# Designing a minibinder against degu ribonuclease K6

How do you grip a surface where greasy side chains sit among positive charges? That was the problem at this site on ribonuclease K6 from Octodon degus, where methionine, leucine and isoleucine lay near lysine, arginine and histidine. A 92-residue helical minibinder had to cover the nonpolar atoms without stranding the polar ones.

Our target was: MSKQFANKHIMTESKSCNTTRVPINQAMRKCKESNTFLHVSLKDVYKVCDSKPISCKNGAQLCHKSENLVGMTACNIKIKDETLEKCTYNEMKVNDYYTVACILPGSSTKLTPSHLD

Our starting binder was: QNDDDAANLTLAFRQILEYIVLSSDELKALYKENGFSPSDYLSPAALRITVDYYLKEYPGLRDMFKERGKDPDKASLREAAEVVYDFVVMVL

The two are predicted to dock like this:
């Protein structure tokens, strides 16, 4: 569960949208239109899940907002291709707050990050 | 009986299924065309719409069924919805 969030949404600043294959595209067998990577540790995101819940953009009641600005890279598709390796992305590096959806998987008592809002 | 079936799902399962319907204009449109609102996301007919939409949109979802030894065209609705949940957690 928690490793999936890190694979989807956590990366080091030295990586770029175009220089690495997005494992998400391979798992989907489709080029994802947009994806944001946070420049934080997974431990930091778990702490955000402990904060007071807020409404997600779509009205669902499982979201939590970071208390501090964090560095992040927003990847937005530039060129789609049926060959996943040929999809290219525009890259935007920003510092902003993020909102994460947190869930209780299985019989867990600990809120776990699922996806970025 | 439909509400009782929904009550047997874990909270996380229900939260994710609701979230994906609320997040998709296309799924909401498919729901509306079939007489559902997004709040109906756990009814068997509406849940089938969600499963079928994901099978169409994400070829990798069929790979996940196969990895679990399941046929997406023969799996029970509950089994299929569980694979969709796992897929969403992995890629969205």
């Amino acid at each position: 569960m928690s490793k999936q969030f890190a694979n989807k949404h956590i990366m080091t600043e030295s990586k770029s949208c175009n220089t690495t294959r997005v494992p998400i595209n391979q798992a989907m067998r489709k080029c994802k239109e947009s994806n944001t990577f946070l420049h934080v540790s997974l431990k930091d995101v778990y702490k955000v899940c402990d904060s007071k819940p807020i409404s997600c953009k779509n009205g669902a009641q499982l979201c939590h907002k970071s208390e501090n600005l964090v560095g992040m890279t927003a990847c937005n598709i530039k060129i789609k291709d049926e060959t996943l390796e040929k999809c290219t992305y525009n890259e935007m590096k920003v510092n902003d707050y993020y909102t994460v959806a947190c869930i209780l998987p299985g019989s867990s008592t600990k809120l776990t990050p699922s996806h970025l809002d | 009986q439909n509400d009782d079936d929904a009550a047997n799902l874990t909270l996380a399962f229900r939260q994710i299924l609701e979230y994906i319907v609320l997040s998709s204009d296309e799924l909401k449109a498919l729901y509306k065309e079939n007489g559902f609102s997004p709040s109906d996301y756990l009814s068997p007919a509406a849940l089938r719409i969600t499963v079928d939409y994901y099978l169409k949109e994400y070829p990798g979802l069929r790979d996940m069924f196969k990895e679990r030894g399941k046929d997406p065209d023969k799996a029970s609705l509950r089994e299929a919805a569980e694979v969709v949940y796992d897929f969403v957690v992995m890629v969205l």

Every structure and outcome here was computed, and none was measured. Each round mutated the parent sequence, meaning the best binder up to that point.

## E57R and L92V

Set against the parent sequence, the E57R/L92V variant was a far weaker predicted binder. The binder's E57, in helix 3, had formed a salt bridge and backbone hydrogen bond with target K30, while its terminal L92 had hydrogen-bonded through the backbone to target H9. Arginine facing lysine may have been repulsive, but the variant could not be reliably placed, so we could not separate the mutations.

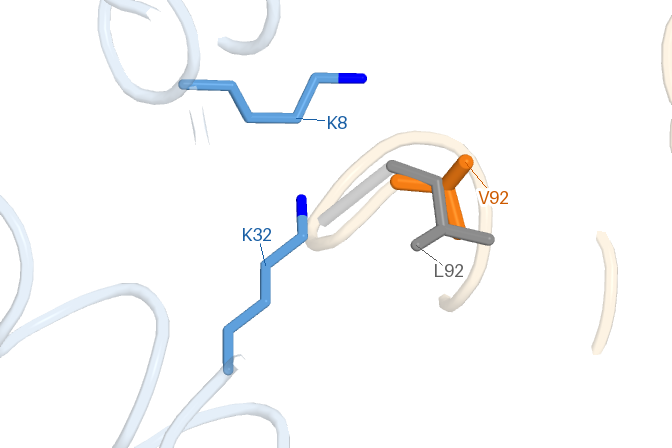
L92V near target K8 and K32, with the old side chain gray, the new one orange and target residues blue. Throughout, dashed lines are the polar contacts of just the one model drawn; the description keeps to bonds found in a majority of the models.

## Y19R, E57R and D63W

Together, Y19R, E57R and D63W sharply reduced predicted affinity. In helix 1, Y19 had lain against target C56, N58 and H115 and hydrogen-bonded to N58 and D117. In helix 4, D63 had paired with target R29. No trustworthy pose emerged, plausibly because an aromatic anchor and the acidic partners of K30 and R29 vanished at once.

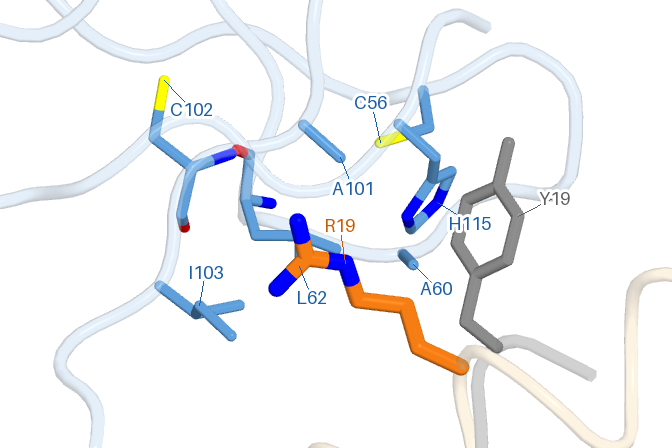
Y19R laid onto the earlier design's pose, near target C56, L62 and H115.

## A12I, E57D and G60W

With A12I, E57D and G60W, the prediction was a large impairment. A12, in helix 1, had touched target I103, and G60, in helix 4, had made a backbone-to-backbone hydrogen bond with target M28. Added bulk or a shorter acid at 57 could have spoiled the fit, but the model settled on no dependable arrangement.

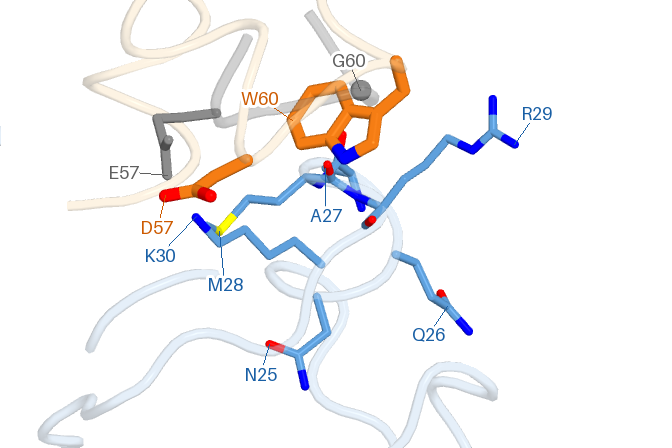
G60W and E57D laid onto the earlier design's pose, near target M28, R29 and K30.

## D63S and L92H

The D63S/L92H variant was expected to bind much less strongly than the parent sequence. Serine could not replace the salt bridge to target R29, and histidine made the binder's tail more polar near a basic patch. With the pose uncertain, either remained a suspect, and we still had our starting sequence.

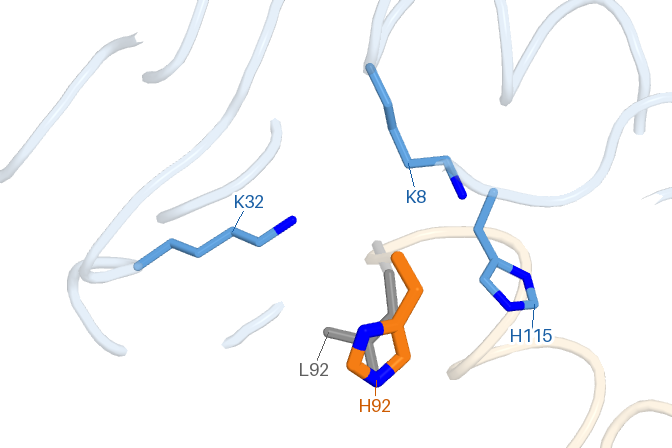
L92H near target K8, K32 and H115.

## Y85F, V89L and M90L

Y85F, V89L and M90L, all in helix 5, gave a stronger predicted binder. Position 85 lost steady contact with target M1. L89 kept the valine's contact with M1 and backbone hydrogen bond to target K8, while position 90 moved from target A27 to Q4. Leucine favors helices and may have suited this nonpolar face, though the contacts offered no clear explanation, and the E57 salt bridge even disappeared. All three mutations were carried forward.

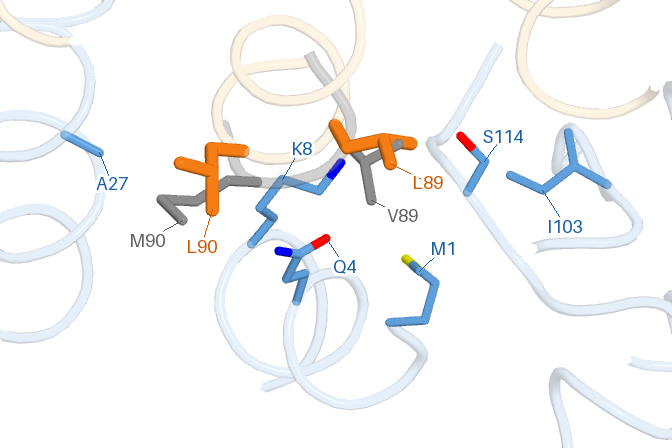
V89L and M90L near target M1, Q4, K8 and A27.

## G60I

G60I left predicted affinity about unchanged. The glycine's backbone bond to target M28 gave way to isoleucine resting against target R29, and the binder's E57 regained its salt bridge. These changes may have balanced, so glycine did not appear essential, although the parent sequence kept it.

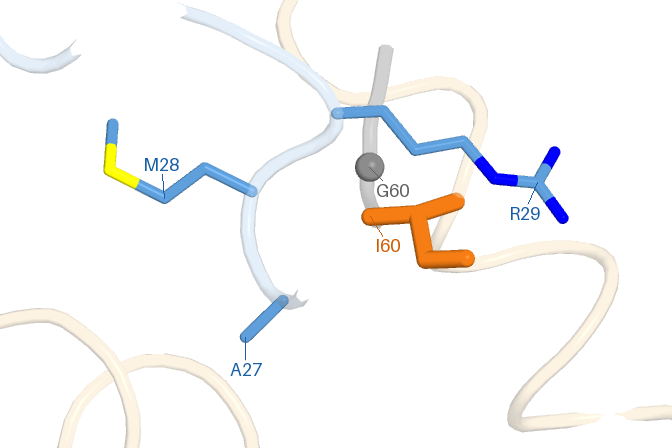
G60I beside target A27, M28 and R29.

## L22V, V88R and L90F

For L22V, V88R and L90F, the computed verdict was a severe impairment. L22, in helix 1, had covered target N58 and A60. In helix 5, V88 had only grazed target K8, and L90 had met Q4. Arginine near that lysine might have been repulsive, but without a credible pose we could not exclude the smaller valine or bulkier phenylalanine.

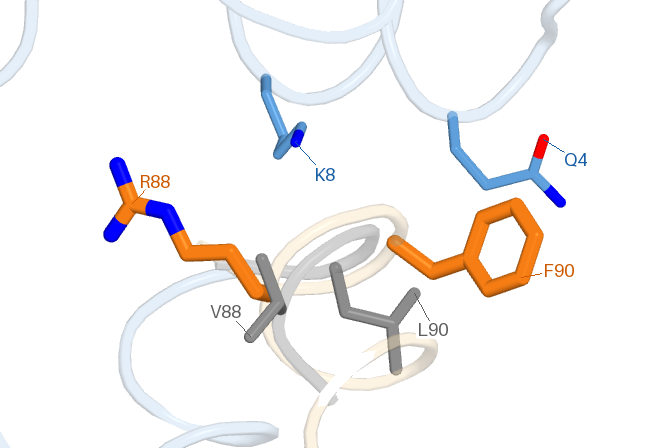
L90F and V88R near target Q4 and K8.

## S43D

The S43D variant was predicted to bind more strongly than the parent sequence. Neither residue at this loop position made steady target contact. Elsewhere, the binder's Q15 gained contact with target L62, E57 recovered its salt bridge to K30, and L90 left Q4. Aspartate may have steadied the loop or complemented the target's positive charge from afar. S43D joined the parent sequence.

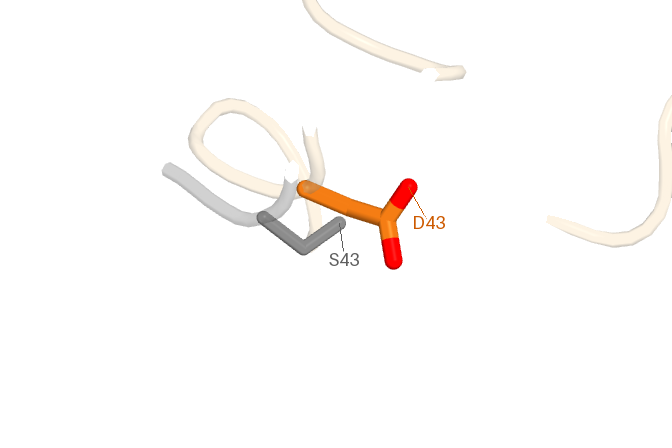
S43D, with no target residue close enough to be drawn.

## A12E

A12E produced a far weaker predicted binder. Glutamate kept the alanine's contact with target I103, reached P105 and hydrogen-bonded to the backbone of G106. But the binder's L90 lost target A27, and L92 lost its bond to target H9. A long, charged side chain in this nonpolar spot probably shifted the interface, costing more than the new contacts repaid.

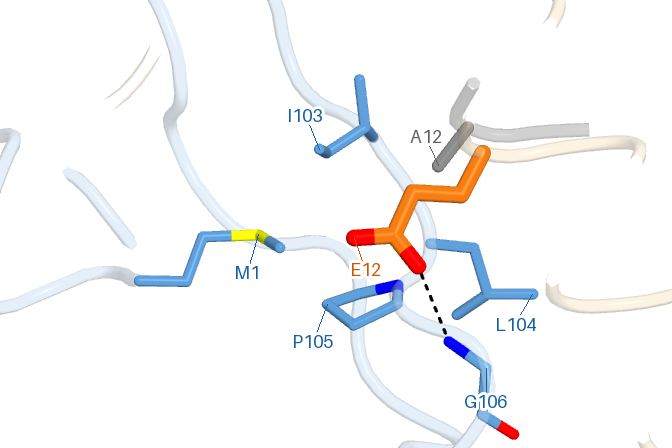
A12E near target I103, P105 and G106.

## R14K and F85Y

R14K with F85Y was essentially neutral for predicted affinity. Position 14, in helix 1, kept its charge and still had no steady target partner. The restored Y85 brushed target M1 as well as I103, and the binder's P59 gained a backbone hydrogen bond to target R29. Neither mutation was retained.

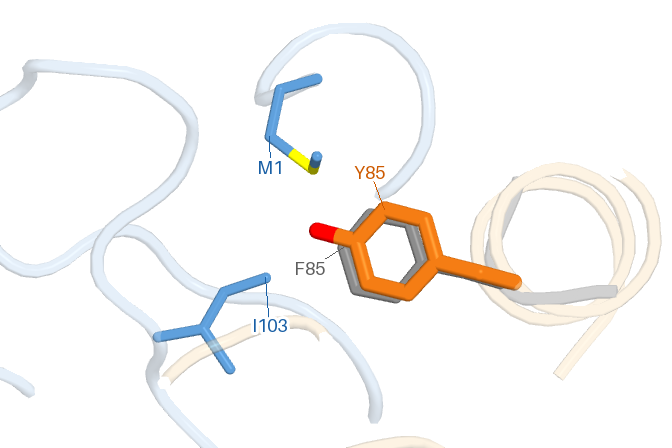
F85Y near target M1 and I103.

## E57D, P59A and G60S

E57D, P59A and G60S amounted to a predicted impairment. D57 lost the glutamate's hold on target K30, presumably for lack of reach. A59, in helix 4, gave up the proline's contact with target R29, and S60 only skimmed M28 and R29. The binder's Y58 also left M28, so this whole segment seemed to loosen, despite new contacts between helix 1 and target L104.

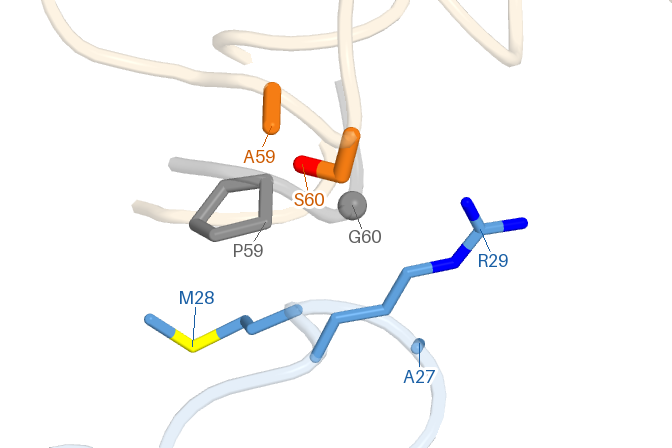
G60S and P59A near target A27, M28 and R29.

## E57Q and D63N

The E57Q/D63N variant was modelled as binding less strongly than the parent sequence. Q57 kept the backbone bond to target K30, and N63 still touched and hydrogen-bonded to target R29, but the salt bridges were gone. Because amides roughly preserve the acids' shapes, this suggested that charge itself mattered at one or both positions.

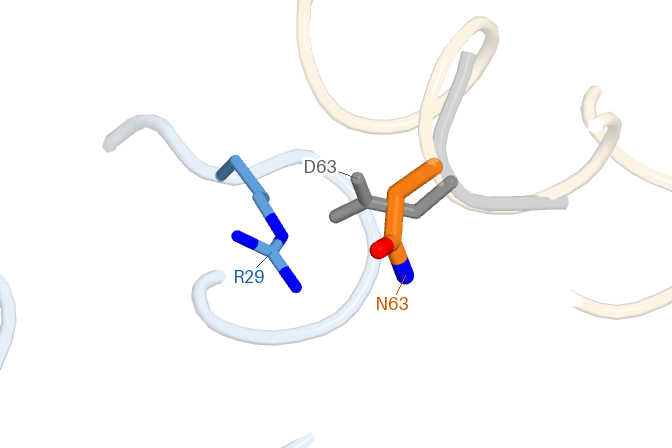
D63N beside target R29.

## A12W and Y19I

A12W and Y19I made a much weaker predicted binder. W12 sat against target P105 instead of I103. I19 touched target L62 and H115 but lost the tyrosine's hydrogen bonds to N58 and D117, while the binder's L22 slipped off target A60. Crowding at 12, loss of the ring and hydroxyl at 19, or both could have displaced helix 1.

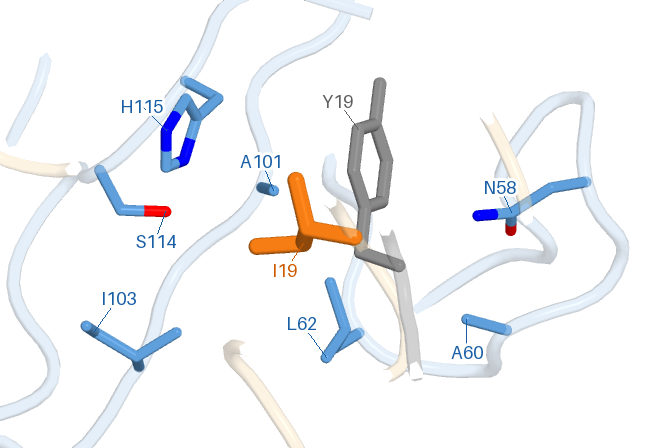
Y19I near target N58, L62 and H115.

## I16Q, L89M and L90I

The combination of I16Q, L89M and L90I lowered predicted affinity. In helix 1, Q16 traded nonpolar contact with target I103 for a hydrogen bond to H115. M89 kept its backbone bond to target K8 but exchanged M1 for S114, and I90 had only a glancing hold on target A27. The binder's L92 also lost H9 and H115. Poorer nonpolar packing was a plausible shared cause.

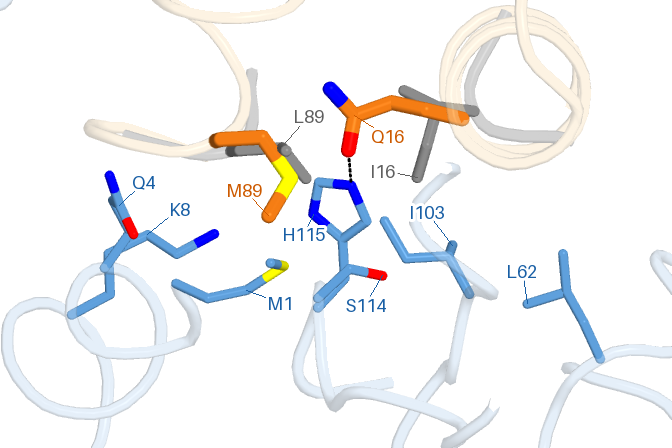
L89M and I16Q near target K8, I103, S114 and H115.

## P59Y, G60M and L89Y

P59Y, G60M and L89Y brought a large predicted impairment, with no convincing pose. Larger side chains replaced residues that had fitted against target R29, M28, and the M1/I103 patch, respectively. Crowding was possible, although the tolerance for isoleucine at 60 warned against blaming size there alone.

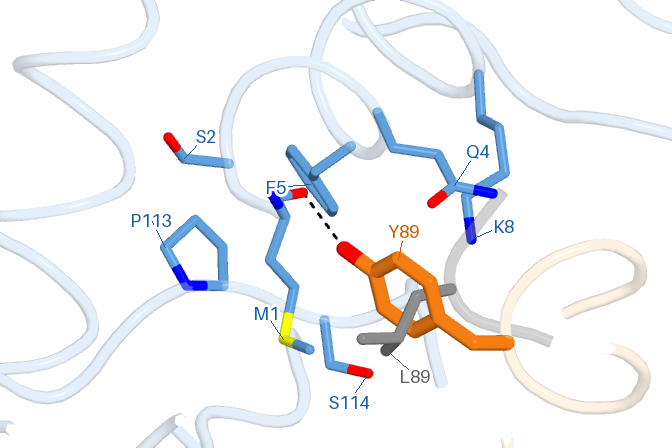
L89Y near target M1, Q4, K8 and S114.

## N34R and F85Y

The N34R/F85Y variant was expected to bind more strongly than the parent sequence, and we kept both mutations. Position 34, in helix 2, had no steady target contact before or after. Y85 again brushed target M1 and I103, the binder's P59 again bonded to target R29, and V91 lost target A27. Those same gains had accompanied a neutral result with R14K, so N34R may have helped indirectly, but it was never tested alone.

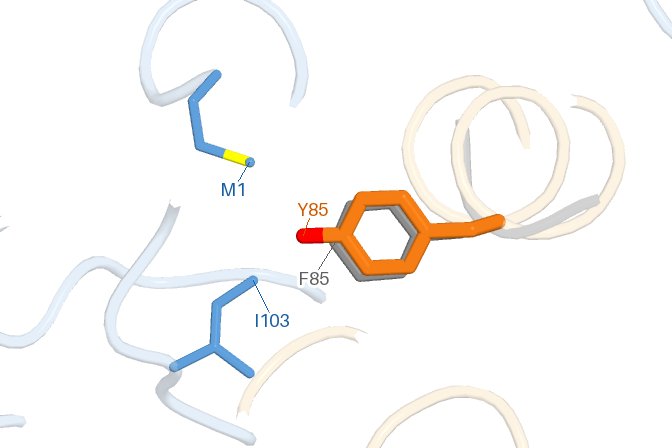
F85Y beside target M1 and I103.

## What the predictions favored

The best design carried N34R, S43D, V89L and M90L, with position 85 back at tyrosine. It had a confidently modelled interface and was predicted to bind far better than the start.

Its sequence was: QNDDDAANLTLAFRQILEYIVLSSDELKALYKERGFSPSDYLDPAALRITVDYYLKEYPGLRDMFKERGKDPDKASLREAAEVVYDFVLLVL

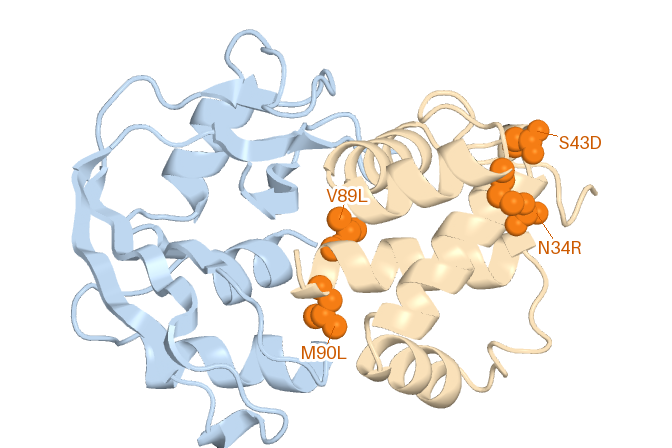
The final complex, with the target pale blue, the binder pale orange and side chains that differ from the start as orange spheres.

On helix 1, the predictions favored small A12 and nonpolar I16 against target I103, with Y19 supplying a ring against H115 and hydrogen bonds to N58 and D117. L22 and S23 completed the hold around target N58.

Facing the target's M28, R29 and K30, they favored the acids E57 and D63, supported by Y58 and P59, with some latitude at 60. At the binder's C-terminus, they favored nonpolar F87, L89, L90, V91 and L92, covering target M1, A27, M28, I103 and H115 while the backbone bonded to K8, H9 and K32. Positions outside the interface, notably 43, also deserved attention.

The clearest thing to avoid was glutamate at 12. From combined mutations, and so less certainly, the predictions also disfavored bulk at 12, replacing Y19, removing or shortening the acids, and putting arginine opposite the target's lysines.